# Reshaping a nanobody against a cupin domain

The target is a cupin domain-containing protein from unclassified Halobacteriales: MSEQASTPQIRRVEDIEYESVGAADGMEKGVLVGEEHGAPNLAIRRFTLAPGGSVPRHTNEIEHEQYVLEGEYVVGIDDTEYTVSAGDTLHIPAGVVHWYRNEGDEQGAFLCAVPTGDDEIKLVE

The starting binder is a nanobody (VHH): DVQLQESGGGLVQAGGSLRLSCAASGSILSFNMMGWWRQAPGKEREFVARIAKSGSILLADSVKGRFTISIDSAENTLALQMNRLKPEDTAVYYCFAFRGKTYWGQGTQVTVSS

This is the structural model for those sequences.
């Protein structure tokens, strides 16, 4: 068992590194706190979605819980489209096909909480 | 921060062409996405075209076949080639860029006379 005792962490906003999400157009991801910061069970990520940005249909092996921080955008989950806006909360079950599209001129953003471990994006054709 | 400056707007007759350019402070290749939105008088700002870092391009239906978006890395500019212009293309055109947050230019006027 490769366990390390958890150490308290304060992650400052200016120290969060954001990376482009390669499977998406106009999405960036920042790991606010996660396994690489000593959090053994959960990770919190922040995603941004540019005006006109999109994420194609995909699945993940783990569930995603999301809290919308900014903007108003469309999320497809299975065969249903939802318009979400700041303050909304989403549960996307493991293995469920979903996608995003920001049709507005305001940036979208959400927090995403996931279990630690595999969070591979699997594109659906 | 990032500054965006549009140029190339002006008055043109219907059926004509214009090429808009957007210069960015810093490397244009560093942005996750860049594009163009436009706003006609009394209307909401509407999407025109965007190009992602992957090279993926999306055009609004109203401009497909007439407008082309591209990046000129040598000149460090984003371009919008607008052909077969119509009076309904009259608007202020805004460049935008995305890296961490969204940046907007100040806009350039395009006027298409019939």
């Amino acid at each position: 068992m490769s366990e390390q005792a958890s150490t308290p962490q304060i992650r400052r906003v200016e120290d969060i590194e954001y990376e482009s999400v390669g499977a998406a157009d106009g999405m960036e991801k920042g790991v606010l706190v996660g396994e690489e910061h000593g959090a053994p069970n959960l990770a919190i990520r922040r995603f941004t979605l540019a005006p006109g940005g999109s994420v194609p249909r995909h699945t993940n092996e783990i569930e995603h819980e999301q809290y919308v921080l900014e903007g108003e955008y469309v999320v497809g989950i299975d065969d249903t489209e939802y318009t979400v806006s700041a303050g909304d909360t989403l549960h996307i079950p493991a293995g469920v096909v979903h996608w995003y599209r920001n049709e507005g001129d305001e940036q979208g953003a959400f927090l995403c909480a996931v279990p630690t471990g595999d969070d591979e994006i699997k594109l659906v054709e | 921060d990032v500054q965006l400056q549009e140029s190339g707007g002006g008055l043109v007759q219907a059926g004509g062409s214009l090429r808009l350019s957007c210069a960015a402070s810093g490397s244009i290749l560093s942005f996750n996405m860049m594009g163009w939105w436009r706003q006609a008088p009394g209307k909401e700002r509407e999407f025109v075209a965007r190009i992602a870092k992957s090279g993926s391009i999306l055009l609004a239906d109203s401009v497909k076949g007439r407008f082309t978006i591209s990046i000129d890395s040598a000149e460090n500019t984003l371009a919008l080639q607008m052909n077969r212009l119509k009076p309904e293309d009259t608007a202020v055109y805004y460049c935008f860029a995305f890296r961490g947050k969204t940046y907007w230019g100040q806009g350039t006027q395009v006027t298409v006379s019939s």

The site spans several target loops and strands, chiefly Asp25 to Glu28, Thr48 to Gly53, and Glu103 to Gln107. It combines acidic side chains with small residues that leave backbone accessible. Numbering is sequential along each chain, with no antibody scheme applied.

All complexes here are models, and the binding outcomes drawn from them are predictions, not measurements. Each variant is built on and compared with the baseline, the best design so far.

## R50K/S54N/F96I

Binder Arg50 forms a salt bridge with target Asp25 and hydrogen bonds with target Gly52 and Ser54. The binder's own Ser54 also bonds to Asp25, while its Phe96 grazes target Pro51. With all three replaced, predicted binding is far weaker. No reliable complex emerges, and the blame cannot be assigned to one substitution.

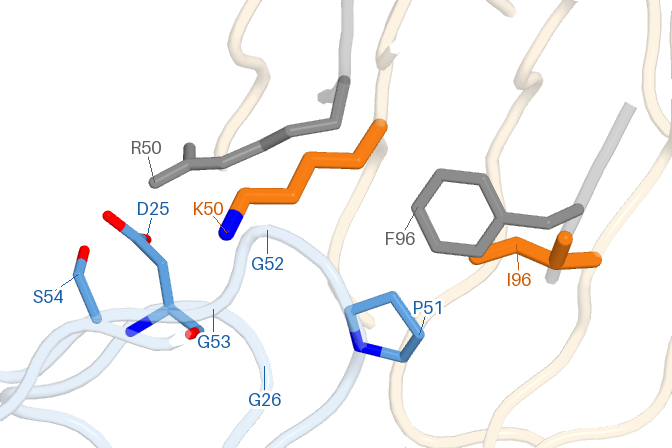
R50K and F96I near target Asp25, Pro51 and Gly52, with old side chains gray, new ones orange and target residues blue. Here and below, any dashes link polar atoms that lie close in one sampled model; the description keeps to bonds found in a majority of the models.

## G100R

In the binder's CDR3 loop, Gly100 hydrogen-bonds through its backbone to target Glu28. Arginine leaves computed binding about level and is not kept. It preserves that bond and reaches target Tyr18, but losses elsewhere, including binder Arg45's salt bridge to target Asp105, may cancel the gain.

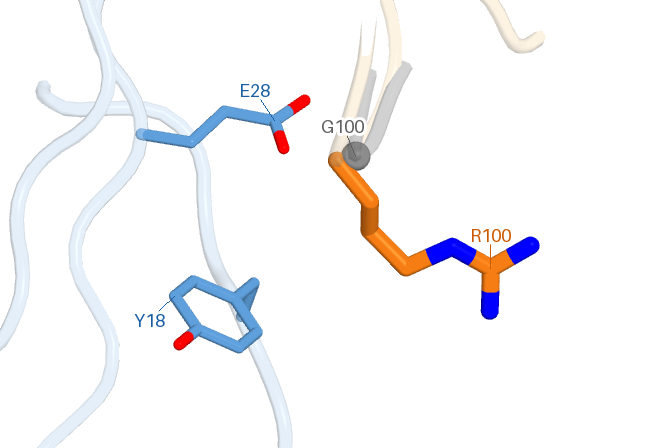
G100R with target Tyr18 and Glu28.

## M33R

Met33, in CDR1, lies against target Asp25, Gly26, Gly52 and Gly53. Arginine is computed to be highly unfavorable, and the model cannot place the binder with confidence. Despite the nearby acid, this glycine-rich surface probably offers a poor home for a bulky, charged group.

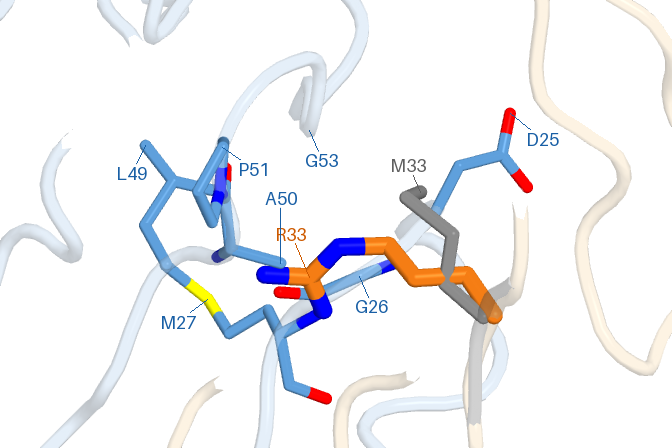
M33R overlaid on the baseline pose, near target Asp25, Gly26 and Gly53.

## R50H

This variant changes only CDR2's Arg50, the partner of target Asp25, Gly52 and Ser54. Predicted binding is stronger, and R50H joins the baseline. His50 simply rests on Gly52, and the salt bridge and hydrogen bonds disappear. A compact ring may be easier to accommodate, though the contacts alone do not explain the gain.

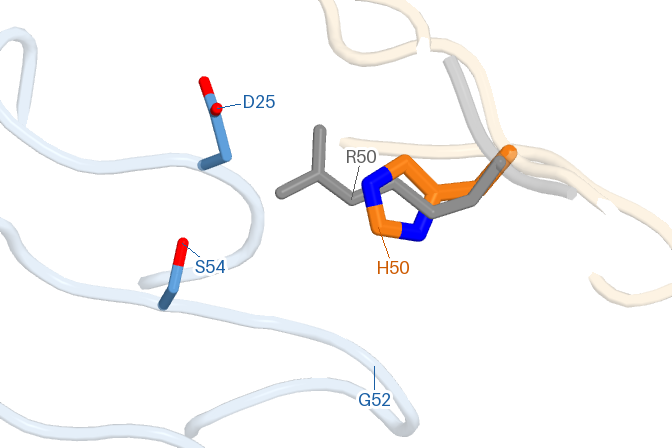
R50H beside target Asp25, Gly52 and Ser54.

## S56R/F98I/T102V

Binder Ser56 bonds to target Asp25, and binder Phe98 covers target Gly26, Met27, Glu28, Thr48 and Ala50. Binder Thr102 touches target Pro51 and bonds to Gln107. The variant is far inferior by the score. Arg56 gains a salt bridge to Asp25, but Ile98 reaches only Ala50, and Val102 makes no hydrogen bonds. Losing the ring's broad coverage is one plausible cause.

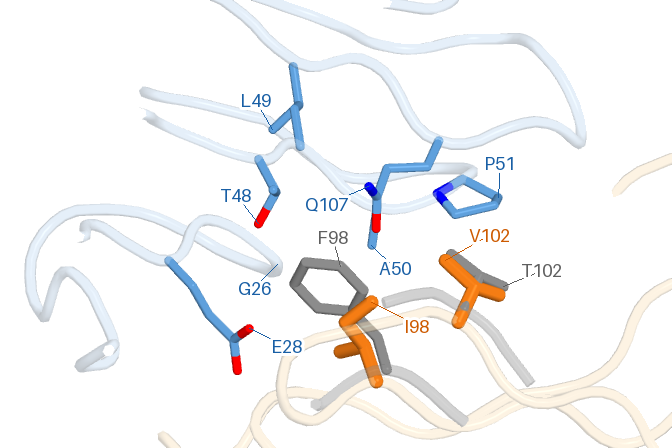
F98I and T102V among target Glu28, Ala50, Pro51 and Gln107.

## F98K

Here lysine replaces the binder ring that bridges the target's Glu28 and Thr48 strands. Computed binding goes down sharply, with no dependable pose. A positive charge might seem to suit Glu28, but a thin, flexible chain probably cannot replace a flat packing surface.

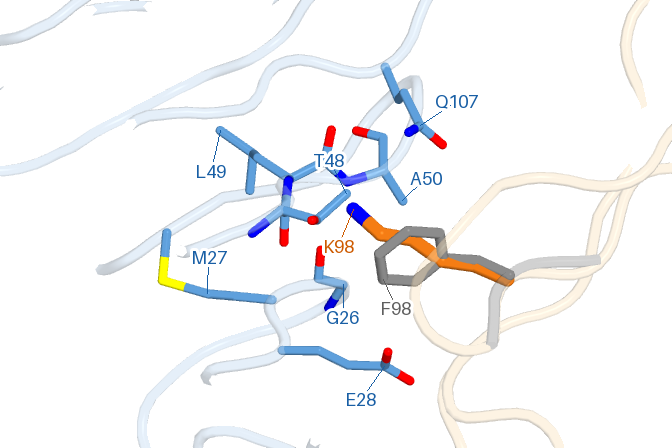
F98K superimposed on the baseline pose, by target Glu28, Thr48 and Ala50.

## N32D/M33I/G100S

Binder Asn32 hydrogen-bonds to target Ser20 and the backbone of Gly26 and Met27. Binder Met33 contacts target Asp25 and Gly26, and binder Gly100 bonds to target Glu28. Predicted binding is much weaker for this trio. Ile33 keeps its predecessor's contacts and Ser100 adds some, but Asp32 loses the hydrogen bonds and puts a negative charge beside Glu28. That looks costly, although it is not tested alone.

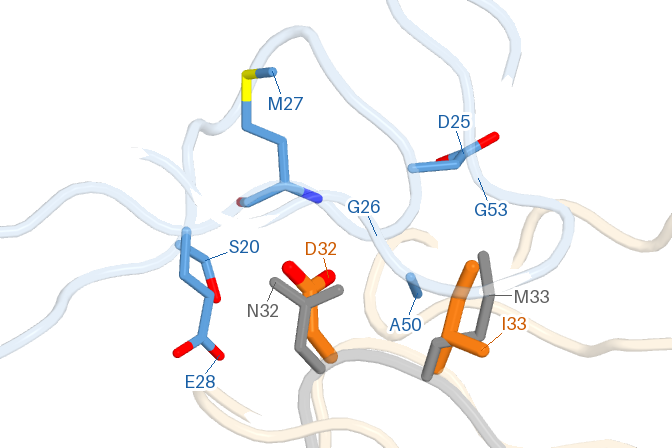
N32D and M33I near target Ser20, Gly26, Met27 and Glu28.

## M33L

Leucine replaces the binder methionine lying on target Asp25 and Gly26. Computed binding is essentially unchanged, and the baseline stands. Leu33 touches only Gly26, suggesting that a similarly sized nonpolar residue suffices here.

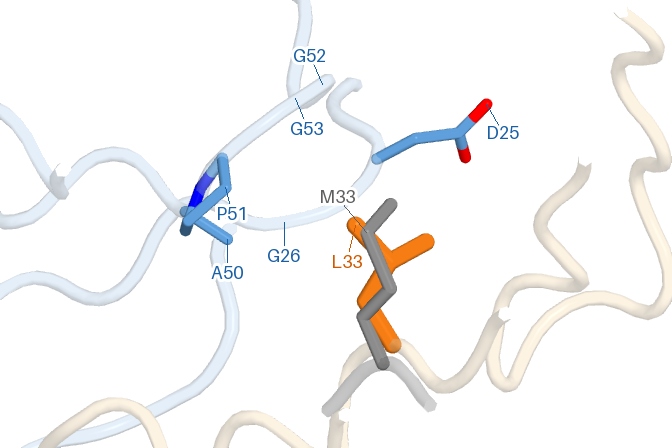
M33L beside target Asp25 and Gly26.

## N32L/F98V/G100N

These substitutions alter the binder's Asn32 hydrogen-bond network, its Phe98 packing, and Gly100 beside target Glu28. Together they are computed to be strongly unfavorable, and no convincing complex forms. Leucine's side chain cannot hydrogen-bond and valine covers less than a ring, so several losses may add up.

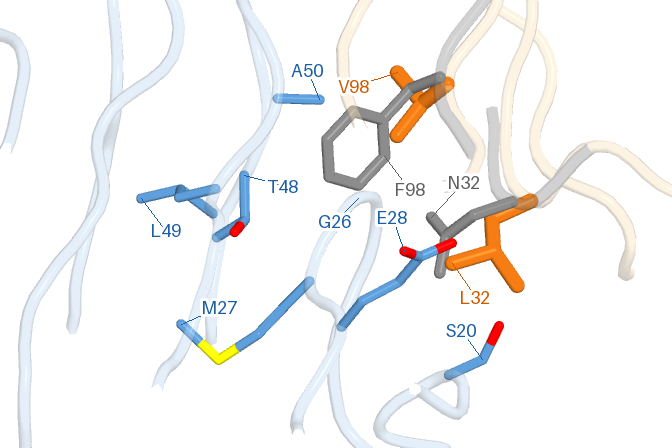
N32L and F98V laid onto the baseline pose, with target Ser20, Gly26 and Thr48.

## F96V

Binder Phe96 makes only glancing contact with target Pro51. With valine, predicted binding is weaker. Val96 has no persistent target contact, so a short, branched side chain may fail to fill this space or support its neighbors.

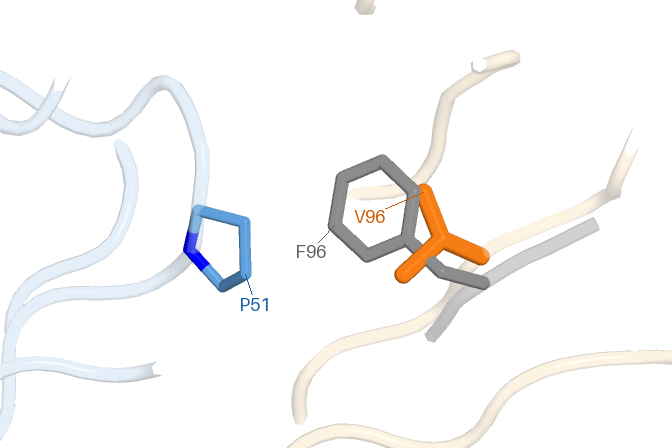
F96V next to target Pro51.

## F96K

The same binder position, at the edge of target Pro51, now receives lysine. Computed binding goes down steeply, and the binder's placement becomes uncertain. Lysine has the length that valine lacks, but partly burying its charge is probably expensive.

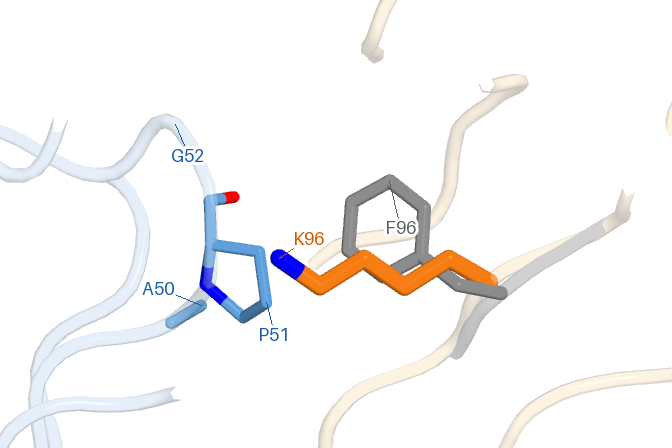
F96K overlaid on the baseline pose, near target Ala50, Pro51 and Gly52.

## T102V

Binder Thr102 rests on target Pro51 and bonds to target Gln107 through both backbone and side chain. Valine is about equal by the score and is not adopted. It packs against both residues without those bonds, so shape may matter more than the hydroxyl. This also points toward the other substitutions as the trouble in S56R/F98I/T102V.

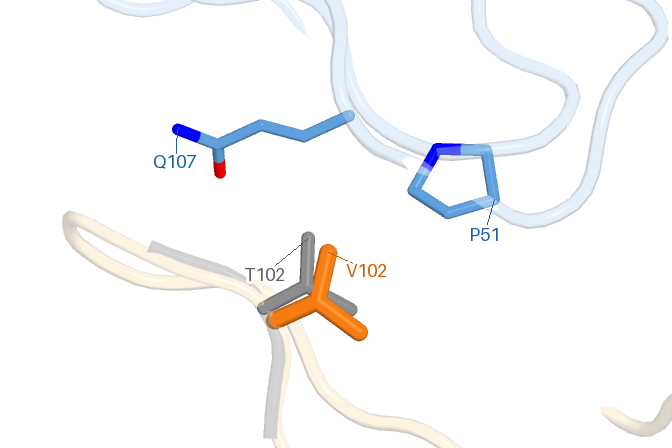
T102V with target Pro51 and Gln107.

## S54A

The binder's Ser54 offers a hydrogen bond to target Asp25. Predicted binding holds steady with alanine, and serine stays. Ala54 makes no lasting contact, so the bond appears dispensable, perhaps because binder Ser56 also engages Asp25.

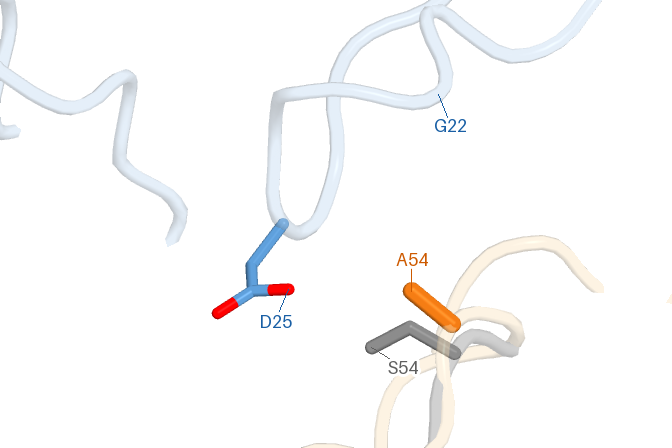
S54A near target Gly22 and Asp25.

## T102L

Leucine now takes binder Thr102's place against target Pro51 and Gln107. The substitution is computed to be unfavorable. Leu102 keeps Pro51 but loses Gln107 altogether. Since valine is tolerated, the likely problem is leucine's larger size or different branching.

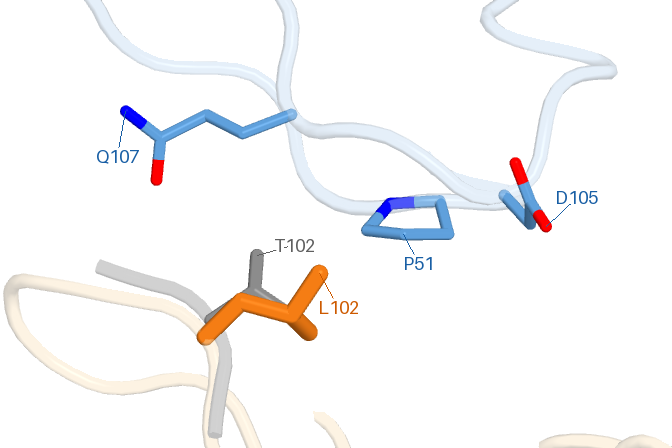
T102L among target Pro51, Asp105 and Gln107.

## R99D

Arg99 in CDR3 only brushes target Glu28. When its charge is reversed, computed binding goes up, and R99D is carried forward. Asp99 itself still hardly meets the target. However, binder Asn32 gains a hydrogen bond to Glu28 as binder Gly100 loses one, and Phe98 extends onto target Leu49 and Gln107. The benefit is probably indirect, through the way the loop settles.

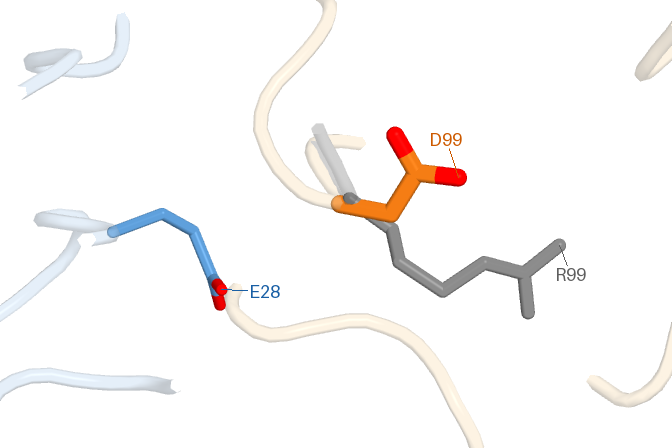
R99D beside target Glu28.

## F98L

Binder Phe98 now spans target Gly26 to Glu28, Thr48 to Ala50, and Gln107. Leucine makes predicted binding far weaker and leaves no trustworthy pose. Being hydrophobic is apparently insufficient here without the ring's breadth and flatness.

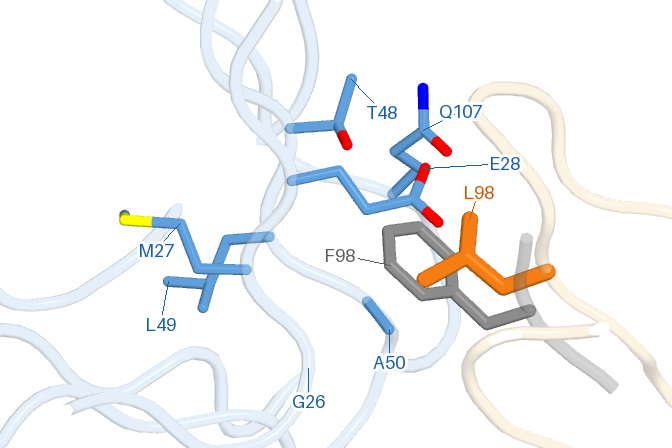
F98L among target Gly26, Glu28, Thr48 and Gln107.

## F98L/D99R/G100H

This variant repeats F98L, restores binder Arg99 near target Glu28, and replaces Gly100, whose backbone now bonds to target Thr48 and Gln107. It is greatly inferior by the score, with no clear binding arrangement. The added substitutions evidently fail to compensate for the missing ring.

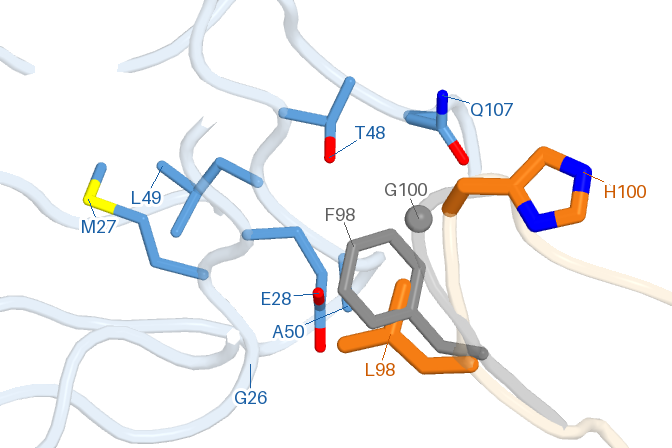
F98L and G100H superimposed on the baseline pose, near target Glu28, Thr48 and Gln107.

## M33L/L58K/F96M

Binder Met33 touches target Asp25 and Gly26, Leu58 has no regular target partner, and Phe96 skims target Pro51. The combination is superior by the score and becomes the baseline. Met96 packs against Pro51, Leu33 retains Gly26, and Lys58 still makes no sustained contact.

Flexible, nonpolar methionine may fit the proline better, and lysine may complement the acidic target from a distance. M33L alone was neutral earlier, but neither of the others is isolated, so the credit belongs to the set.

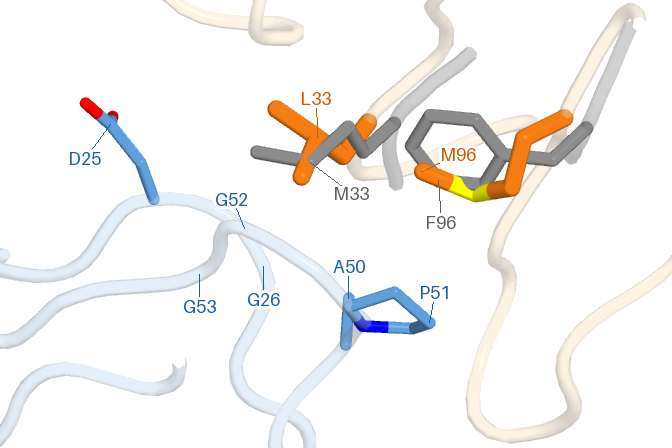
M33L and F96M with target Asp25, Gly26 and Pro51.

## K101H

Binder Lys101 has marginal contact with target Gln107. Histidine leaves computed binding about the same and is not retained. Its contact is just as faint, suggesting that this side chain contributes little.

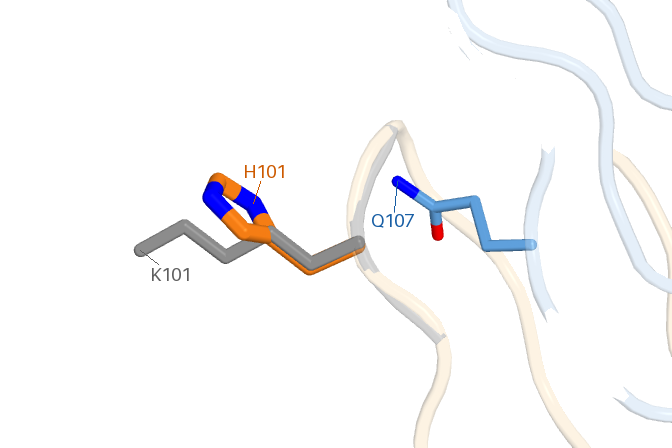
K101H near target Gln107.

## The resulting design

The best design carries M33L/R50H/L58K/F96M/R99D. Its interface is modeled with confidence, and its predicted binding is far stronger than the starting nanobody's.

Its sequence is: DVQLQESGGGLVQAGGSLRLSCAASGSILSFNLMGWWRQAPGKEREFVAHIAKSGSIKLADSVKGRFTISIDSAENTLALQMNRLKPEDTAVYYCMAFDGKTYWGQGTQVTVSS

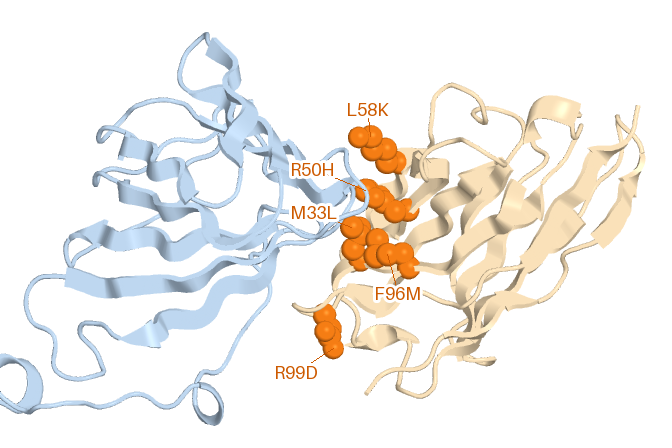
The final complex, with the target pale blue, the binder pale orange and side chains that differ from the start as orange spheres.

## What this target wants

The predictions favor a broad aromatic ring at binder position 98, lying across the target's Glu28 and Thr48 strands. Every variant lacking Phe98 fares far worse. They also appear to favor a neutral amide at binder position 32, bonding to target Ser20, Glu28 and nearby backbone, although Asn32 is only replaced in combinations. The untested framework residues Trp37, Arg45 and Trp104 cover the target's Pro51 and Asp105 region.

Around this core, the models prefer a binder with methionine or leucine at 33, histidine over arginine at 50, a sizable nonpolar residue at 96, aspartate over arginine at 99, and compact threonine or valine at 102. They argue against valine at 96, leucine at 102, and positive charges at 33, 96 or 98. Acidic as this site is, the predictions favor close packing at those positions over added opposite charge.